Side-chain changes in a minibinder against a DUF6898 domain-containing protein

The binder covers a surface formed by strands and a helix of its target, a DUF6898 domain-containing protein from a Rhodospirillaceae bacterium. The strands offer aromatic and aliphatic side chains and exposed backbone, while the helix presents lysines, a glutamine, a leucine and a tyrosine. The binder has 86 residues and faces this surface mainly with its first and third helices.

Target sequence: MAGDEVQLEEVLFEFIPNGRFVKVIAVDPISRVEIAMVGDRAASIDTLERLAIQKLKYVIAKKRDMRRAGTDNLF

Starting binder sequence: MDELASALLDINNVLSIFLMYYEKGPDPEVLEEIYEDLSPAFRKVIDEFEKYAEDDDDLWELARTVKEEFEEFKDLYEEIKDEEDD

Predicted structure:
């Protein structure tokens, strides 16, 4: 039920404001995966963090799947 | 600038929906439909950032970030299409 879902315990966020906009960087220190996105500075912090976490989970899951496929293709 | 911020909000909302459908088990027809809506929205935002960024290095950095987001999204979609083809 929860075996394939990516779980994040500690996500490090950096918010770099630029006028009306903000660059959001999210890092999972365990996997060392990093993503970036651009959002509206007026958006709630919760909204920005939620999307960044969705994107981060996807990227982590994708890298895990590539590692499995690469191993199977060797022999 | 207000128009650009509104467009970013729209893109981020649509991207959240795309990622949610991807997590649930991708239905290629639904993902393709969302991709067809989302990719022109990314291009529009990139174009608008580049117009406003002519004399502003910080806005050029934001445009580069949005371009990178689009490339990541494009790679995701193409991998789903490859898995669908035998």
């Amino acid at each position: 039920m929860a075996g394939d879902e990516v779980q994040l315990e500690e996500v490090l966020f950096e918010f770099i404001p630029n006028g009306r906009f903000v660059k959001v960087i999210a890092v999972d220190p365990i996997s060392r995966v990093e993503i970036a996105m651009v959002g509206d500075r007026a958006a709630s912090i919760d909204t920005l963090e939620r999307l960044a976490i969705q994107k981060l989970k996807y990227v982590i899951a994708k890298k895990r799947d590539m590692r499995r496929a690469g191993t199977d293709n060797l022999f | 600038m207000d128009e650009l911020a509104s467009a970013l909000l729209d893109i981020n909302n649509v991207l959240s929906i795309f990622l949610m459908y991807y997590e649930k088990g991708p239905d290629p027809e639904v993902l393709e439909e969302i991709y067809e809506d989302l990719s022109p929205a990314f291009r529009k935002v990139i174009d608008e950032f580049e117009k406003y960024a002519e004399d502003d290095d910080d806005l050029w950095e934001l445009a580069r970030t949005v371009k990178e987001e689009f490339e990541e999204f494009k790679d995701l979609y193409e991998e789903i299409k490859d898995e669908e083809d035998d």

All structures and outcomes described here are computed predictions, with no experimental check. Every change is in the binder, and each mutant is built on and compared with the reference, meaning the best design so far.

Mutant 1 combines p.Asp2Trp and p.Glu69Trp. Asp2 forms a salt bridge with target Arg20, while Glu69 forms one with target Lys55 and hydrogen bonds to the backbone of target Met37 and Val38. The mutant underperforms in silico, and its position on the target is uncertain. Tryptophan is bulky and uncharged, so losing either acid could be responsible.

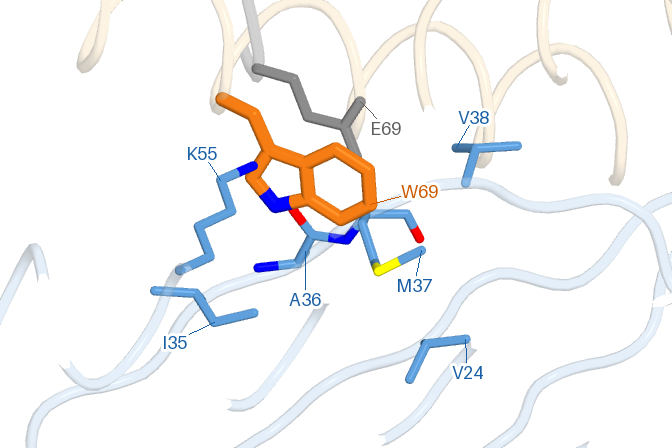
The p.Glu69Trp change, overlaid on the reference pose near target Met37, Val38 and Lys55, with the old side chain gray, the new one orange and target residues blue. Here and below, any dashes link polar atoms that lie close in one sampled model; the text follows the consensus of the predictions, so the two can differ.

Mutant 2 carries p.Ser16Ala, p.Thr65Ile and p.Leu76Ala. Ser16 hydrogen bonds to target Gln54, Thr65 bonds to target Lys23 and lies over Ala36 to Val38, and Leu76 rests against target Tyr58. Predicted binding is about the same, and the reference stays. Two hydroxyl groups disappear at no evident cost, but with no reliable binding geometry this says little about their worth.

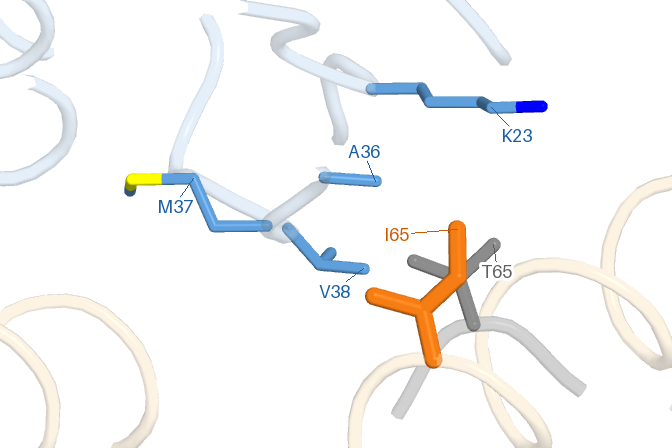
The p.Thr65Ile change beside target Lys23, Ala36, Met37 and Val38.

Mutant 3 introduces p.Asn12Asp, p.Leu15Ile and p.Glu79Lys. Asn12 hydrogen bonds to the target Val38 backbone, both it and Leu15 contact target Leu51, and Glu79 pairs with target Lys62. The set is predicted to weaken binding, and no dependable pose emerges. Aspartate lacks asparagine's hydrogen bond donor, and Lys79 could repel the target lysine, so either may contribute.

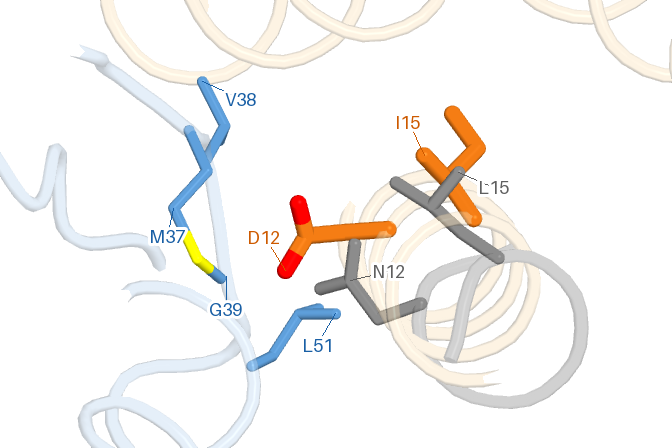
The p.Asn12Asp and p.Leu15Ile changes, overlaid on the reference pose near target Val38 and Leu51.

In mutant 4, the changes are p.Asp58Ser, p.Leu76Ala and p.Asp86Asn. Asp58 makes a backbone hydrogen bond with target Asn18, Leu76 meets target Tyr58, and Asp86 has no lasting contact. This mutant outperforms in silico and becomes the reference. Binder Ser58 keeps the backbone bond and adds side-chain bonding to Asn18. Ala76 still touches the target tyrosine and gains a backbone hydrogen bond with it, although Thr65 loses target Lys23. Smaller side chains may allow a closer approach, but no single change can be credited.

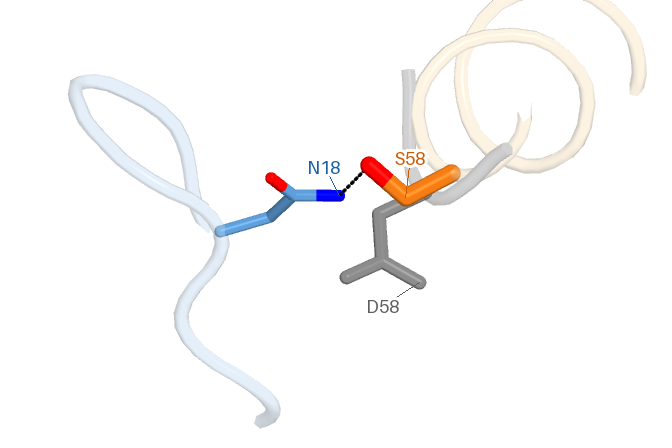
The p.Asp58Ser change beside target Asn18.

Mutant 5 brings together p.Thr65Val, p.Glu69Gln and p.Glu79Gln. Thr65 covers target Ala36 to Val38, and the glutamates form salt bridges with target Lys55 and Lys62, respectively. By the model, it is less likely to bind, and it cannot be placed with confidence. All three replacements roughly preserve shape, which suggests that the lost charges or hydroxyl matter.

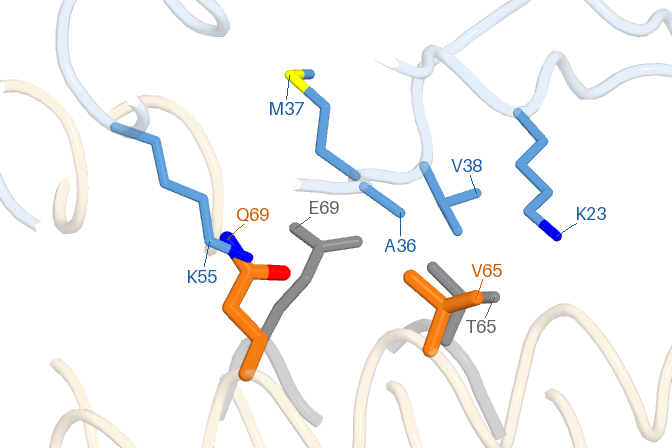
The p.Thr65Val and p.Glu69Gln changes near target Ala36, Met37, Val38 and Lys55.

Mutant 6 contains p.Leu8Met, p.Phe49Trp and p.Val66Gly. All three original residues contact target Val38, and Leu8 and Phe49 also meet target Phe21. Predicted binding is much weaker, with no trustworthy arrangement of the complex. The changes probably disturb a fitted hydrophobic cluster: methionine is more flexible, tryptophan needs more room, and glycine leaves a gap and tends to destabilize helices.

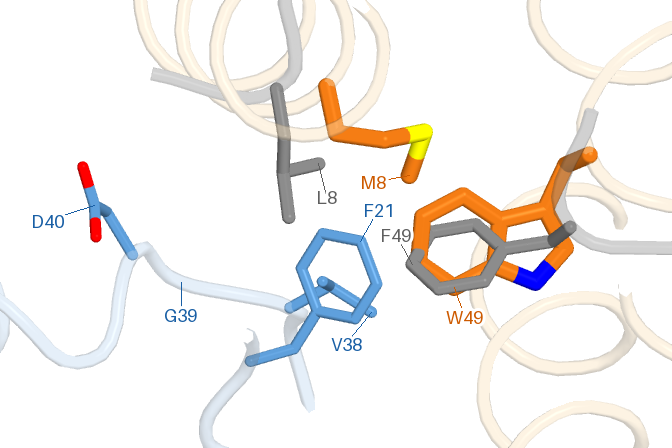
The p.Leu8Met and p.Phe49Trp changes near target Phe21 and Val38.

Mutant 7 pairs p.Leu9His with p.Glu23Gly, both in the first helix. Leu9 only grazes target Asp40 and Ala43, and binder Glu23 brushes target Lys57. The pair is predicted to be helpful and is carried forward. His9 makes similarly faint contacts, and Gly23 makes no persistent ones. A polar residue may suit the edge near Asp40, but the contacts do not explain the gain.

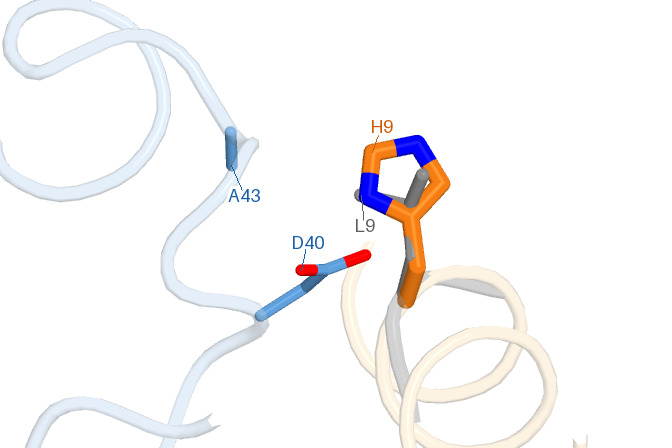
The p.Leu9His change near target Asp40 and Ala43.

Mutant 8 has the single change p.Met1Ser, at the binder's N terminus, where methionine leans on target Phe21. Predicted binding is stronger, and this becomes the reference. Ser1 scarcely reaches the ring, so the methionine contact appears dispensable. Serine often suits the start of a helix, which may explain a benefit that the contacts do not.

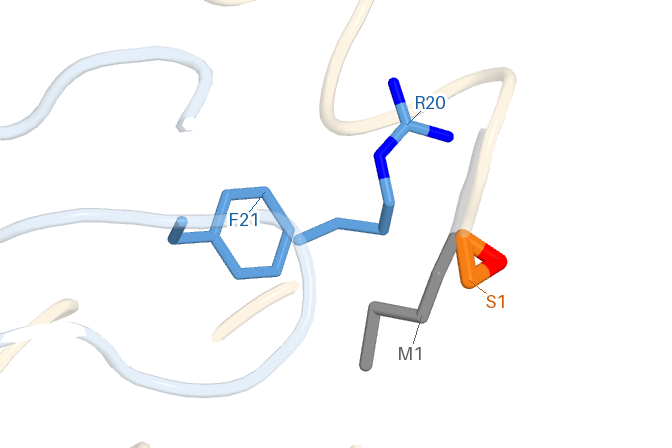
The p.Met1Ser change near target Arg20 and Phe21.

Mutant 9 makes the changes p.Leu8Thr and p.Ile17Leu. Leu8 sits against target Phe21, Val38 and Gly39, whereas Ile17 has no regular target partner. The combination is predicted to be very harmful, and the binding pose is unresolved. Threonine is shorter and more polar than leucine and probably fills this hydrophobic site poorly. As in mutant 6, however, position 8 does not change alone.

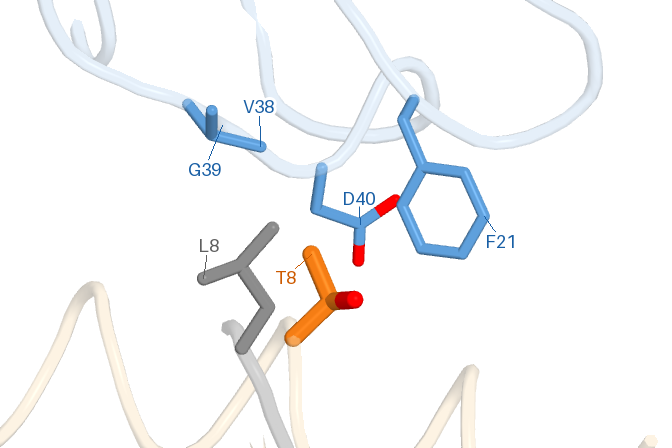
The p.Leu8Thr change near target Phe21, Val38, Gly39 and Asp40.

Mutant 10 combines p.Lys24Gln, p.Tyr52Arg and p.Glu54Lys, in the first and second helices. None of the old residues touches the target consistently. The mutant is more likely to bind, by the model, and replaces the reference. Its only new contact is a marginal one between Arg52 and target Phe21. An effect on the binder's own fold or surface charge is possible, but the interface offers no clear explanation.

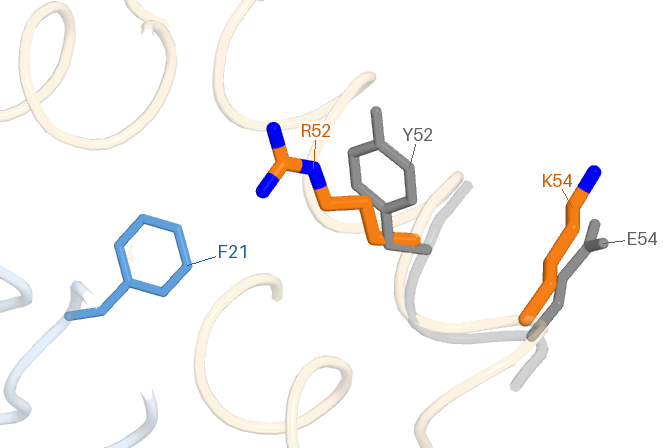
The p.Tyr52Arg and p.Glu54Lys changes, shown with target Phe21.

Mutant 11 carries p.Asn13Leu and p.Glu69Asp. Asn13 makes no stable contact, while Glu69 touches target Met37, bonds to the Val38 backbone and pairs with Lys55. It underperforms in silico. Asp69 retains only the salt bridge, Leu13 grazes target Leu51, and Ser16 loses its hydrogen bonds to target Gln54. Aspartate seems too short to serve both the target strand and the lysine.

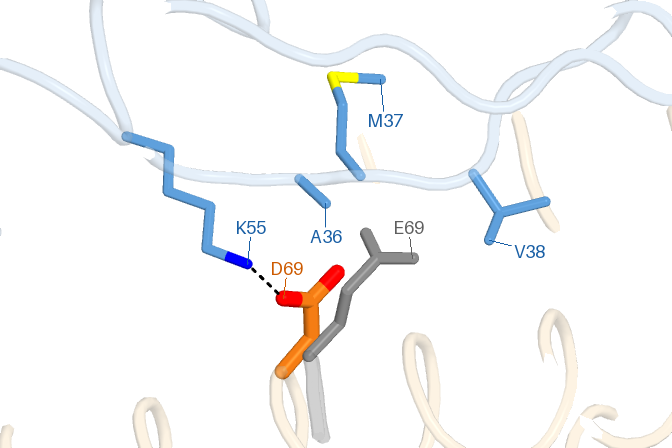
The p.Glu69Asp change near target Met37, Val38 and Lys55.

In mutant 12, the changes are p.Ser6Arg, p.Asn12Tyr and p.Glu72Phe. Ser6 lightly touches target Asp40, Asn12 engages the target Val38 backbone and Leu51, and Glu72 pairs with target Lys55 beside Tyr58. Predicted binding is far weaker. Arg6 finds no steady partner. Tyr12 keeps a bond to Val38 and spreads over target Met37 and Gly39, while Phe72 contacts target Lys55, Tyr58 and Val59. The salt bridge at 72 and the Ser16 bonds to target Gln54 are gone, and the added packing apparently cannot compensate.

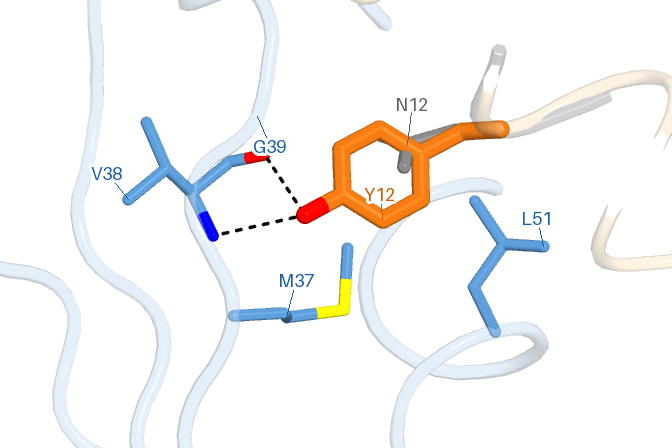
The p.Asn12Tyr change among target Met37, Val38, Gly39 and Leu51.

Mutant 13 introduces p.Asn12Lys, p.Glu72Val and p.Glu79Tyr. Asn12 and Glu72 have the contacts just described, and Glu79 now only skims target Tyr58 and Lys62. These changes are predicted to weaken binding greatly. Lys12 loses the backbone bond, Val72 keeps only target Tyr58, and Tyr79 lies against target Lys62. Ser16 again loses its bonds to target Gln54. The compact asparagine may help seat the first helix, though removing acids opposite the target's lysines is also a plausible cause.

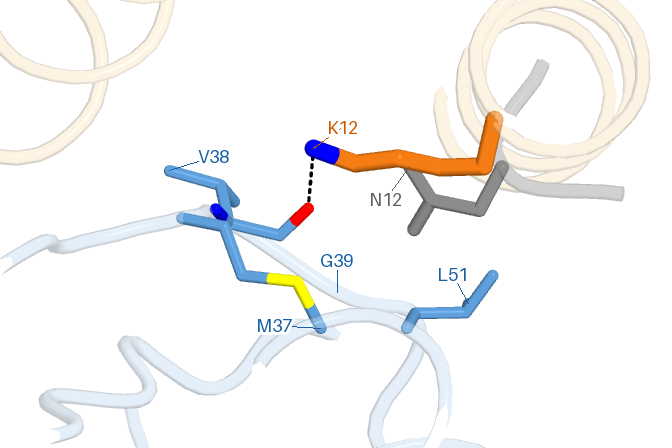
The p.Asn12Lys change near target Val38 and Leu51.

Mutant 14 contains p.Tyr22His, p.Glu72Asp and p.Asp75Ser. Tyr22 and Glu72 contact target Tyr58, Glu72 also pairs with target Lys55, and Asp75 is at the fringe of target Tyr58 and Lys62. By the model, this mutant is less likely to bind. His22 preserves the tyrosine contact and Ser75 hydrogen bonds to Lys62, but Asp72 no longer holds on to the target. Position 72 may therefore need glutamate's reach as well as its charge.

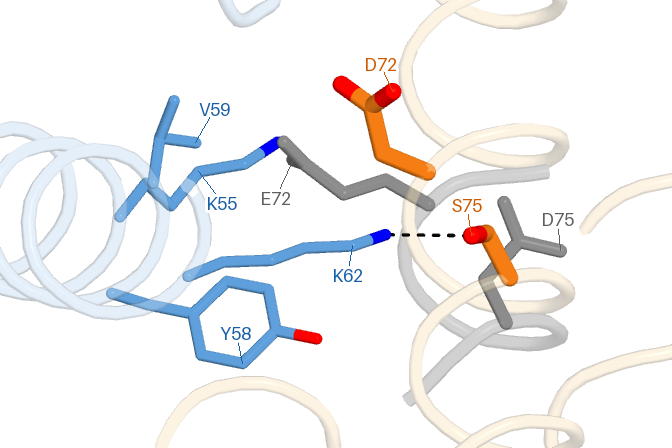
The p.Glu72Asp and p.Asp75Ser changes near target Lys55, Tyr58 and Lys62.

Mutant 15 pairs p.Leu15Ile with p.Glu69Ile. Leu15 makes slight contact with target Leu51 and Lys55, and Glu69 links the target strand to Lys55. The pair is predicted to be harmful. Both isoleucines meet target Met37, and Ile69 also reaches target Ala36, while Thr65 loses both residues. The new hydrophobic contact probably cannot replace the glutamate's hydrogen bond and salt bridge.

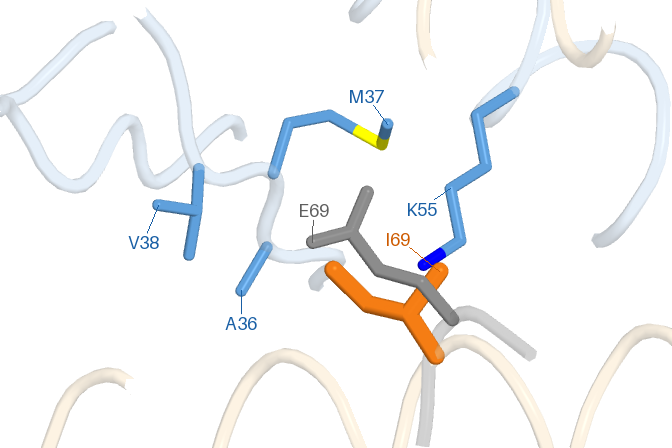
The p.Glu69Ile change near target Ala36, Met37, Val38 and Lys55.

Mutant 16 combines p.Ala5Ser, p.Leu19Met and p.Glu69Asp. Ala5 touches target Phe21 and Asp40, Leu19 lies along target Gln54 and Lys55, and Glu69 again spans target Val38 and Lys55. Predicted binding is weaker. Ser5 keeps the same partners, Met19 trades target Gln54 for Tyr58, and Asp69 holds only the salt bridge. As in mutant 11, the Ser16 bonds to Gln54 disappear, which casts suspicion on the shared aspartate without isolating it.

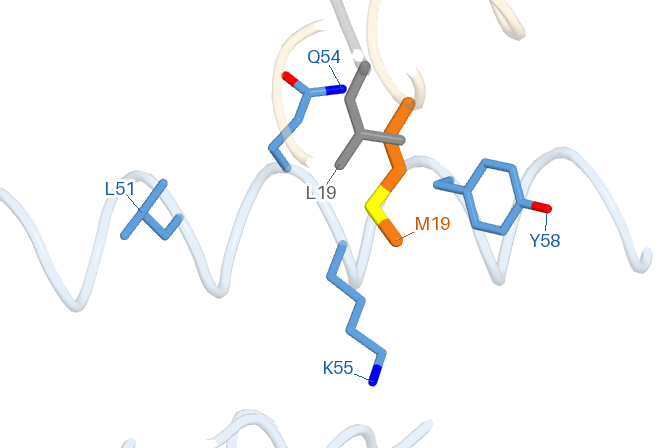
The p.Leu19Met change among target Leu51, Gln54, Lys55 and Tyr58.

The best design overall is mutant 10, which accumulates p.Met1Ser, p.Leu9His, p.Glu23Gly, p.Lys24Gln, p.Tyr52Arg, p.Glu54Lys, p.Asp58Ser, p.Leu76Ala and p.Asp86Asn. It far outperforms the starting design in silico, and its interface is modelled with confidence.

Final binder sequence: SDELASALHDINNVLSIFLMYYGQGPDPEVLEEIYEDLSPAFRKVIDEFEKRAKDDDSLWELARTVKEEFEEFKDAYEEIKDEEDN

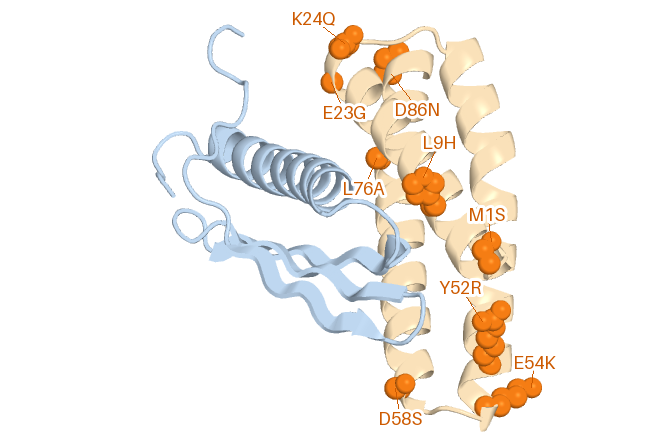
The final complex, with the target pale blue, the binder pale orange and side chains that differ from the start as orange spheres.

The predictions favor a binder that covers target Phe21 and Val38 with closely fitted hydrophobic side chains, here Leu4, Ala5, Leu8, Phe49, Leu62 and Val66. Around this cluster, they favor a compact amide at binder position 12 for the target Val38 backbone, serine at 16 opposite target Gln54, and full-length glutamates at 69 and 72 for target Lys55, with Glu69 also reaching the strand. Binder Leu19 and Tyr22 rest on the target helix, Thr65 covers the strand, and Glu61 pairs with target Lys23. Small residues appear to suit binder positions 1, 58 and 76, although only Ser1 is tested alone.

The predictions disfavor reshaping the hydrophobic cluster, putting bulk or charge at position 12, and shortening or neutralizing either glutamate at 69 and 72. These preferences are inferred from mutants with several changes each. The predicted gains come at the margins of the interface or outside it, with the central residues left intact.